# A nanobody against the exposed strands of ribonuclease HII

A surface that sets hydrophobic side chains beside a charged one asks two things of a binder: cover the former, and compensate the latter for any water it loses. Ribonuclease HII from Nitrosococcus oceani posed this problem on strands bearing leucine, valine, isoleucine and arginine, bordered by partly polar loops.

Target sequence: MLLDGGILSTSVLGQRVAGVDEVGRGPLAGPVIAGAVILDPECPISGVKDSKQLTAPARERLAALIQAQAVAWALGRAEAAEIDQFNILQASLLAMERAISALSVVPDLVLVDGKHCPPTVCPVRAIVKGDQQIMAIGAASIVAKVARDAEMIAFEESYPGYGFGIHKGYPTRAHLAALKALGPCSIHRRSFRPVRRFLEA

Starting nanobody: QVQLQESGGGLVQAGGSLRLSCAASGSSISNAIAGWYRQAPGKQREFVAISYRSITVYAGSVKGRFTISRDNAKNTVYLQMNSLEPEDTAVYYCNVYLGGRDYWGQGTQVTVSA

A model of the two together, with the target as the first chain:
Amino acid sequence: MLLDGGILSTSVLGQRVAGVDEVGRGPLAGPVIAGAVILDPECPISGVKDSKQLTAPARERLAALIQAQAVAWALGRAEAAEIDQFNILQASLLAMERAISALSVVPDLVLVDGKHCPPTVCPVRAIVKGDQQIMAIGAASIVAKVARDAEMIAFEESYPGYGFGIHKGYPTRAHLAALKALGPCSIHRRSFRPVRRFLEA
Amino acid sequence: QVQLQESGGGLVQAGGSLRLSCAASGSSISNAIAGWYRQAPGKQREFVAISYRSITVYAGSVKGRFTISRDNAKNTVYLQMNSLEPEDTAVYYCNVYLGGRDYWGQGTQVTVSA
Repeated sequence: MLLDGGILSTSVLGQRVAGVDEVGRGPLAGPVIAGAVILDPECPISGVKDSKQLTAPARERLAALIQAQAVAWALGRAEAAEIDQFNILQASLLAMERAISALSVVPDLVLVDGKHCPPTVCPVRAIVKGDQQIMAIGAASIVAKVARDAEMIAFEESYPGYGFGIHKGYPTRAHLAALKALGPCSIHRRSFRPVRRFLEA
Repeated sequence: QVQLQESGGGLVQAGGSLRLSCAASGSSISNAIAGWYRQAPGKQREFVAISYRSITVYAGSVKGRFTISRDNAKNTVYLQMNSLEPEDTAVYYCNVYLGGRDYWGQGTQVTVSA
């Protein structure tokens, strides 16, 4: 992407806009992670576009550039137990709120991917498909994705046999087979139906 | 309580321009997040532009062609639409977020003929 794919024109005037997105609503295991990013218009980062089309090495390189050059960035998370306690929507909003609160710089406006705004004292708006339209939201998606993938890869060592290093907790055929063979582990989302069915038996 | 009245929609040929207006009443919108959204037939409502204080934000599909602006003395938000394309055809909605509440206009139709 040679065009920025979104709009960063407002940050040139010293006003700070944070982009926010979460990753990990669909998986059967692990946390939902949100990213919050305030970009520096003086340090443009090319290639921040649909993160789903990036290879893993390209995404990791881009996340490192974002983290090095952003005005501020932060992550927030909600654990599987919190997802079970509240539900995936509320846990996702909680992760976003935590990411916003963890920023070292207070944003003047927060733009969040999707339909729902997290609770925050900052002025906030949700933008449907914002990760495709707003560069700061796309950047947040990338840093959150890289962080979550790295954590799920590390979980392969802690919970061998499930395949977390490959499927990142998503309900693949391999993951469902592992659930049948081994049963749920401590990071499985017990409230999700494919997991709950093995707890009720 | 904020009431919003859009105007300025209509039929225009590709390459043309339109200016939408959204007059607010009931409360000052100078500290509100104001914006324009649009909905094409069979599609979800999508973001077009947002204005908050000196911040303006645009959807990538309209950047460089559309300009959001305000006249706080008239309590009015504008959308200048230049270089219109047939894919810009939609109902355009004014939105104001103030005091924790969303206020929406009833929408104005913009039709861009090839």

All structures and effects on binding described here came from computation, not experiment. Residues are numbered sequentially along each chain, not by an antibody scheme.

In the starting model, the binder's I33, F47, Y52, I55 and V57 covered a hydrophobic patch formed by the target's V17, L109, L111, P123, I127 and I134. Target R125 lay against binder I33, I50 and Y97 and formed a salt bridge with D102. Each design was made from, and compared with, the current lead, initially this nanobody.

## S54N and V57M

Combining S54N with V57M left predicted binding about the same, and neither was kept. Asparagine preserved serine's hydrogen bond to target Q15 and added some packing there, while methionine covered target L111 and I134 as valine had. The larger side chains apparently did much the same jobs.

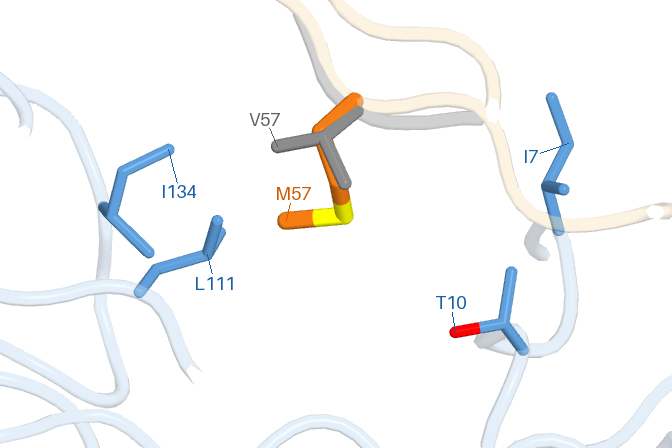
V57M near target I7, T10, L111 and I134, with the old side chain gray, the new one orange and target residues blue. These views use one predicted model apiece and draw its polar contacts as dashes; the discussion ignores those that don't recur across predictions.

## I33Y and I55A

The design with I33Y and I55A was a far poorer predicted binder. I33 had rested against target L109, P123 and R125, and I55 against Q15, V17 and L109. The mutant could not be placed reliably, so crowding by tyrosine and lost coverage with alanine were both possible causes.

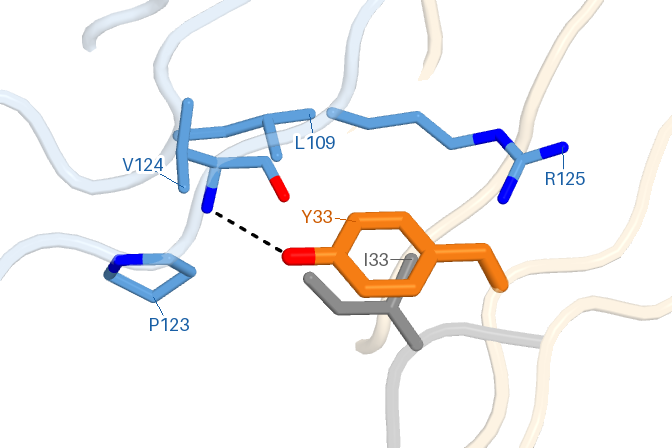
I33Y beside target L109, P123, V124 and R125.

## S54Q and G100R

S54Q with G100R brought a large predicted gain and became the current lead. Position 54 gave up its hydrogen bond to target Q15 and had no lasting contact in its place. R100 grazed target T120, whereas glycine had no steady partner. These contacts did not explain the gain, and neither mutation could be credited alone.

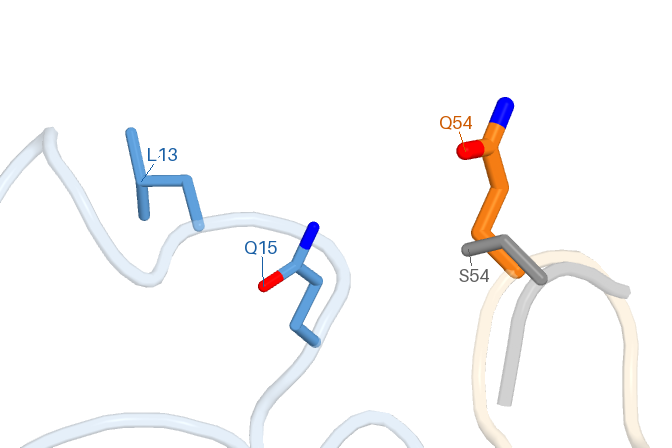
S54Q near target L13 and Q15.

## I33V and Y52N

A large predicted loss followed from I33V with Y52N. Both original side chains had covered target L109 and P123, and I33 also met R125. No dependable model of the complex emerged, but shrinking both residues and making one polar plausibly stripped cover from the same hydrophobic spot.

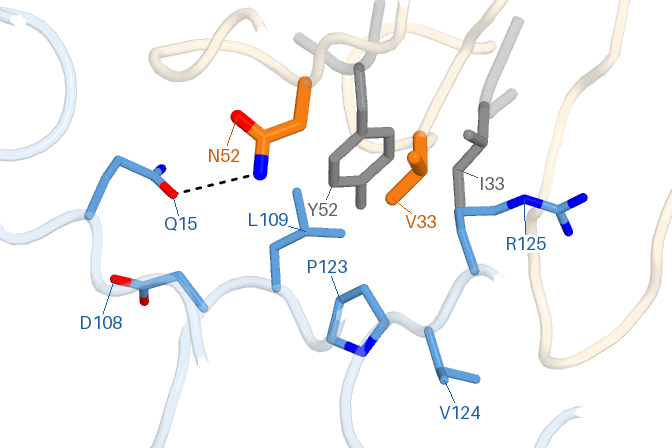
I33V and Y52N with target D108, L109, P123 and R125.

## I33E

I33E alone was expected to hurt greatly, and it left the binding geometry uncertain. Glutamate might seem a natural partner for target R125, but isoleucine had also lain against L109 and P123. A carboxylate there would probably shed water beside nonpolar neighbours, while binder D102 already supplied a countercharge.

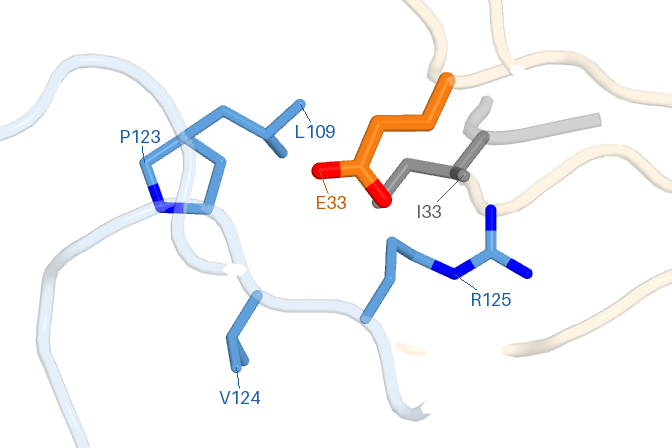
I33E beside target L109, P123, V124 and R125.

## A59L

A59L gave a poorer predicted binder. Leucine pressed against target Q133, which alanine had only brushed, but elsewhere binder N95 lost its hydrogen bond to target R125. Bulk at this edge may have shifted the nanobody at the expense of a more useful interaction.

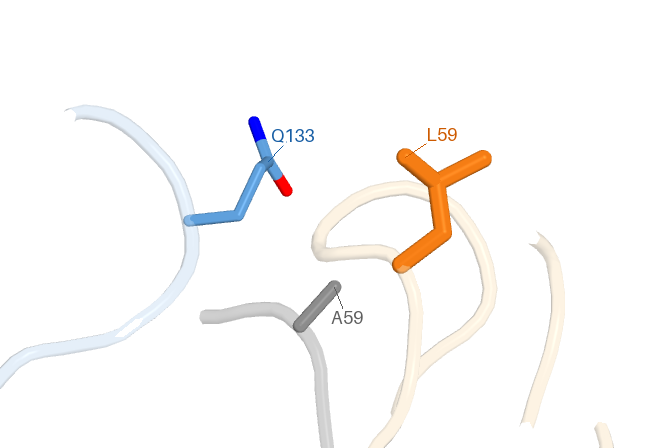
A59L next to target Q133.

## I33V and I50F

Pairing I33V with I50F produced a large predicted loss. Where I50 had only skimmed target L109, L111 and I127 in the current lead, phenylalanine sat firmly against L111, R125 and I127. Binder Y97 also reached target V124. However, V33 kept R125 while losing L109 and P123, and binder V57 left target I134. The new packing seemed to displace existing packing, though either mutation could have been responsible.

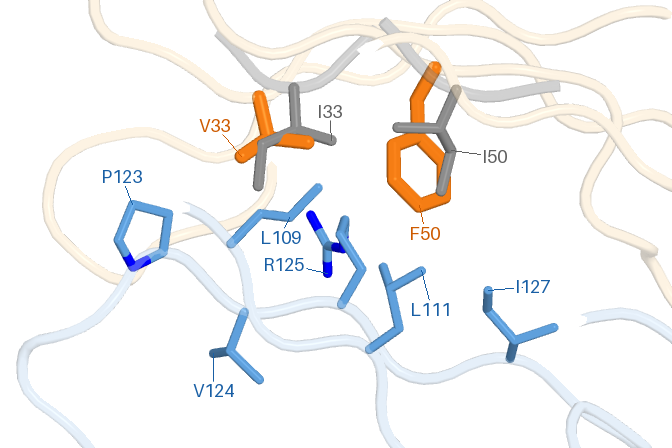
I33V and I50F among target L109, L111, P123, R125 and I127.

## Y52R

Y52R made no appreciable difference to predicted binding and was not carried forward. Arginine retained tyrosine's contact with target P123, lost that with L109 and donated a hydrogen bond to the backbone of D108. The polar gain may have roughly offset the hydrophobic loss.

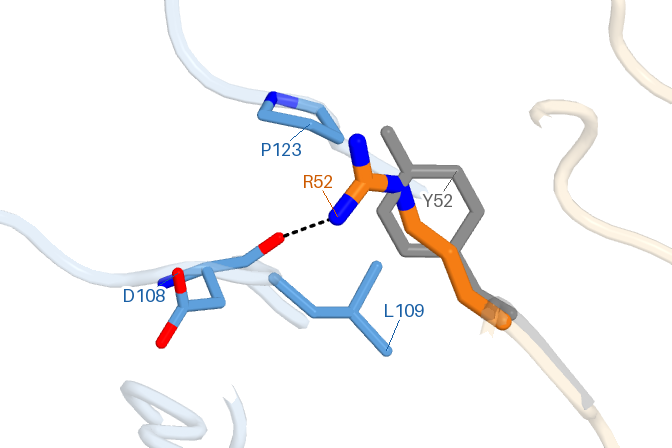
Y52R near target D108, L109 and P123.

## Y52R and Y97F

Y52R together with Y97F made a far poorer predicted binder. R52 again exchanged target L109 for the D108 backbone, and F97 lay against target R125 as tyrosine had. Because Y52R alone was neutral, the result pointed to removal of the Y97 hydroxyl, at least in this combination. The contacts did not show why it mattered.

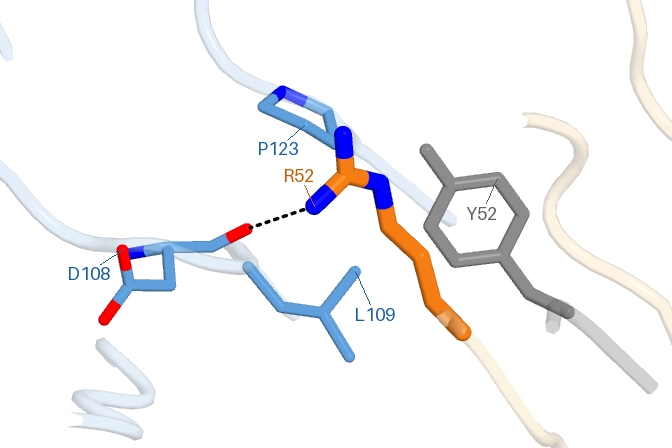
Y52R in the double mutant, with target D108, L109 and P123.

## V57Q and N95R

V57Q and N95R were together expected to hurt severely. Valine had covered target L111 and I134, and asparagine had hydrogen-bonded to target R125. Without a trustworthy placement for the mutant, two explanations remained open: an amide set on a hydrophobic surface, and a positive charge brought close to another.

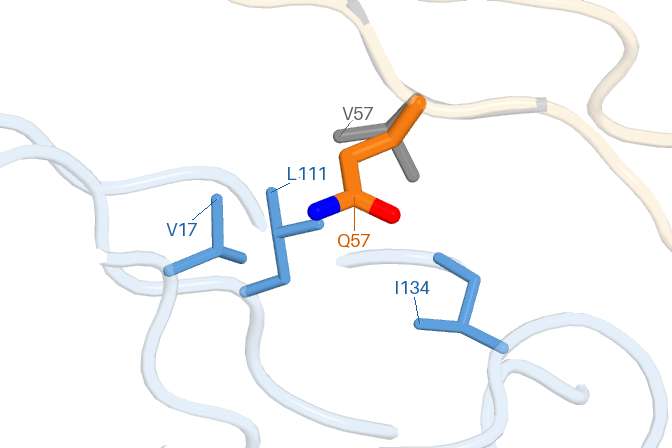
V57Q, laid onto the earlier design's pose, with target V17, L111 and I134.

## I55R

I55R caused a large predicted loss. Isoleucine had nestled among target Q15, V17, D108 and L109, whereas the arginine mutant found no convincing position. Even with an aspartate nearby, a long, charged side chain seemed ill suited to a space lined partly by valine and leucine.

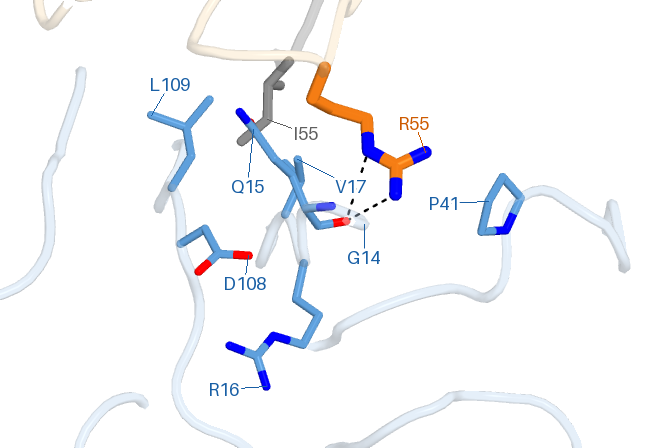
I55R near target Q15, R16, V17, D108 and L109.

## I50L and Q54T

The design carrying I50L and Q54T was a better predicted binder and became the current lead. Leucine kept light contact with target L109 and L111 but no longer reached I127. Threonine brushed target G14 and Q15, where glutamine had made no stable contact, and binder I33 lost its packing against target P123. These small shifts neither explained the gain nor assigned it to one mutation.

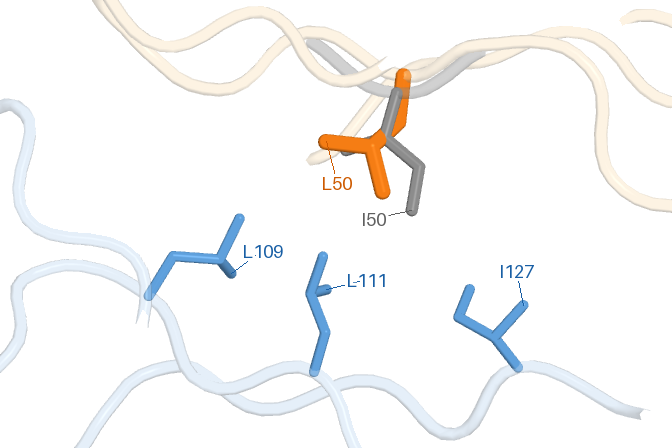
I50L beside target L109, L111 and I127.

## Y58N

With Y58N, predicted binding was essentially unchanged, and the current lead stood. Tyrosine had made only glancing contact with target Q133 and I134, and asparagine still grazed Q133. The aromatic ring appeared to contribute little.

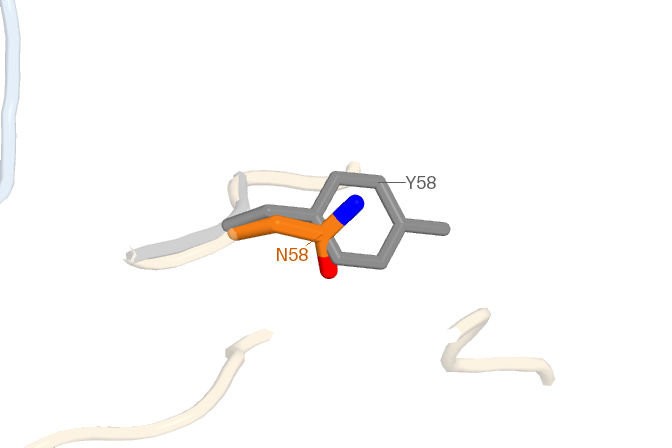
Y58N, with no target residue close enough to be drawn.

## Y52F

Y52F yielded a predicted gain and was adopted into the current lead. Phenylalanine covered target L109 and P123 just as tyrosine had. Removing the hydroxyl may have spared the cost of partly burying a polar group while preserving the ring's packing. Arginine, neutral here earlier, had perhaps paid for its own polarity with a hydrogen bond.

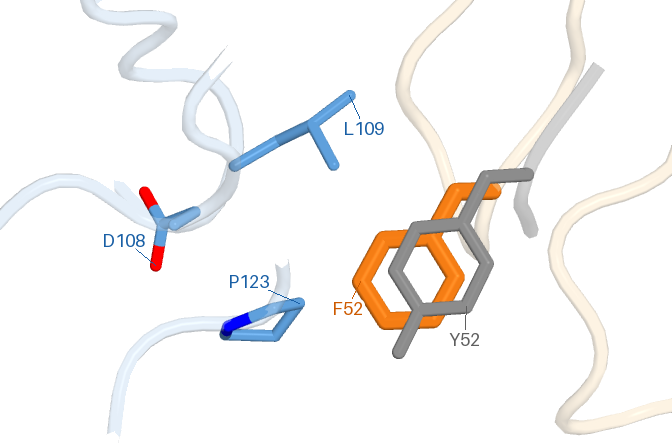
Y52F near target D108, L109 and P123.

## I55L and Y97H

I55L combined with Y97H led to a large predicted loss. Leucine kept target Q15, V17 and L109 but lost D108, and binder V57 parted from target I134. Histidine stayed against target R125 and added a hydrogen bond to it, which did not rescue the design. Altered branching at 55, the smaller ring at 97, or both could have been the cause.

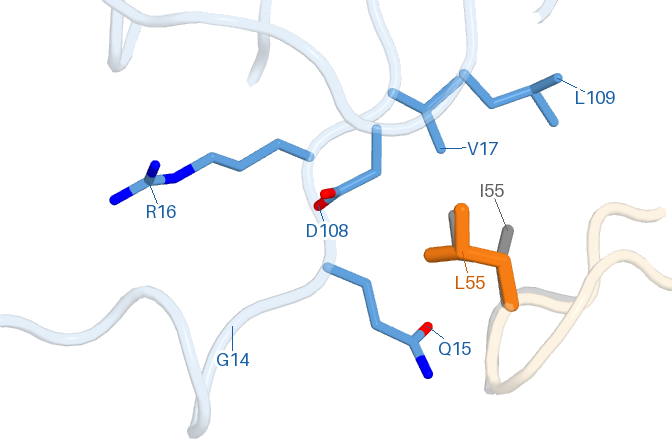
I55L among target Q15, V17, D108 and L109.

## I33Y and Y58N

The I33Y and Y58N design was a much poorer predicted binder. Y33 retained isoleucine's contact with target R125 and hydrogen-bonded to the V124 backbone. Position 58 still grazed target Q133, to which binder E46 and S61 gained hydrogen bonds. Since Y58N had been neutral in the preceding lead, I33Y was the likelier cause. Its bulk may have forced a less favorable fit, although the contacts alone did not account for the loss.

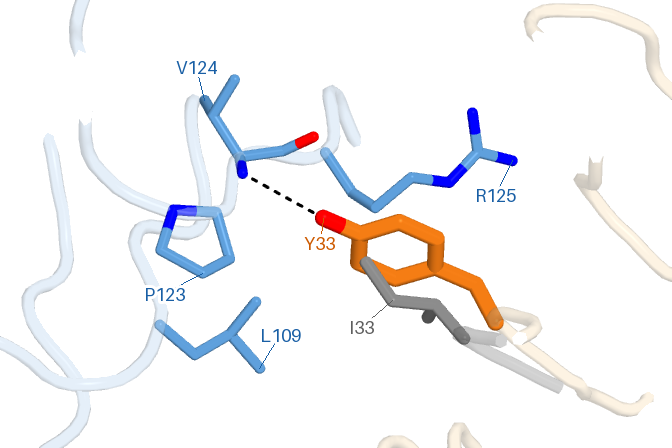
I33Y with target L109, P123, V124 and R125.

## I55W

I55W was expected to hurt badly. Isoleucine's fit against target Q15, V17, D108 and L109 gave way to a complex that could not be modelled with confidence. The indole was probably too large, suggesting that hydrophobicity alone was insufficient here.

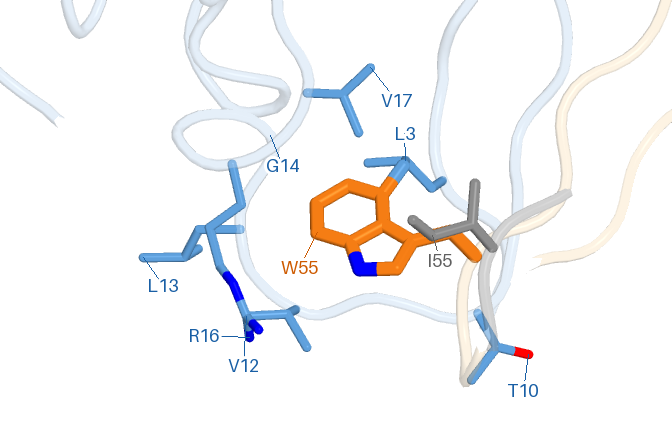
I55W near target L13, G14, R16 and V17.

## The final design and the needs of the site

The best design carried I50L, Y52F, S54T (by way of glutamine) and G100R. It was a far better predicted binder than the starting nanobody, with a confidently modelled interface.

Final sequence: QVQLQESGGGLVQAGGSLRLSCAASGSSISNAIAGWYRQAPGKQREFVALSFRTITVYAGSVKGRFTISRDNAKNTVYLQMNSLEPEDTAVYYCNVYLGRRDYWGQGTQVTVSA

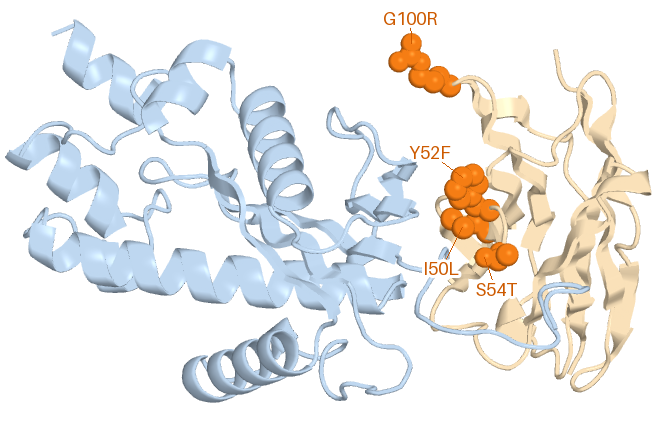
The final complex, with the target pale blue, the binder pale orange and side chains that differ from the start as orange spheres.

The predictions favored closely fitted nonpolar cover for the target's hydrophobic patch: binder F52 on L109 and P123, I55 on V17 and L109, V57 on L111 and I134, and F47, which was never varied, on I127 and I134. Around target R125 they favored mixed chemistry, with packing from binder I33 and Y97, a hydrogen bond from N95 and a salt bridge from D102. At the edge, the binder's small A59 and the backbone of G60 met target Q133. L50, T54 and R100 belonged to favorable pairs of mutations, but their light contacts left their individual roles unresolved.

The predictions argued most consistently against replacing the binder's isoleucines at 33 and 55, as every design that did so fared far worse, whether the change came alone or with another. They also disfavored leucine at 59 and, on the evidence of paired mutations, replacing Y97 or combining a polar residue at 57 with a positive one at 95. Additional hydrogen bonds were no assurance of a predicted gain, and preserving the shape of the nonpolar contact appeared to matter more.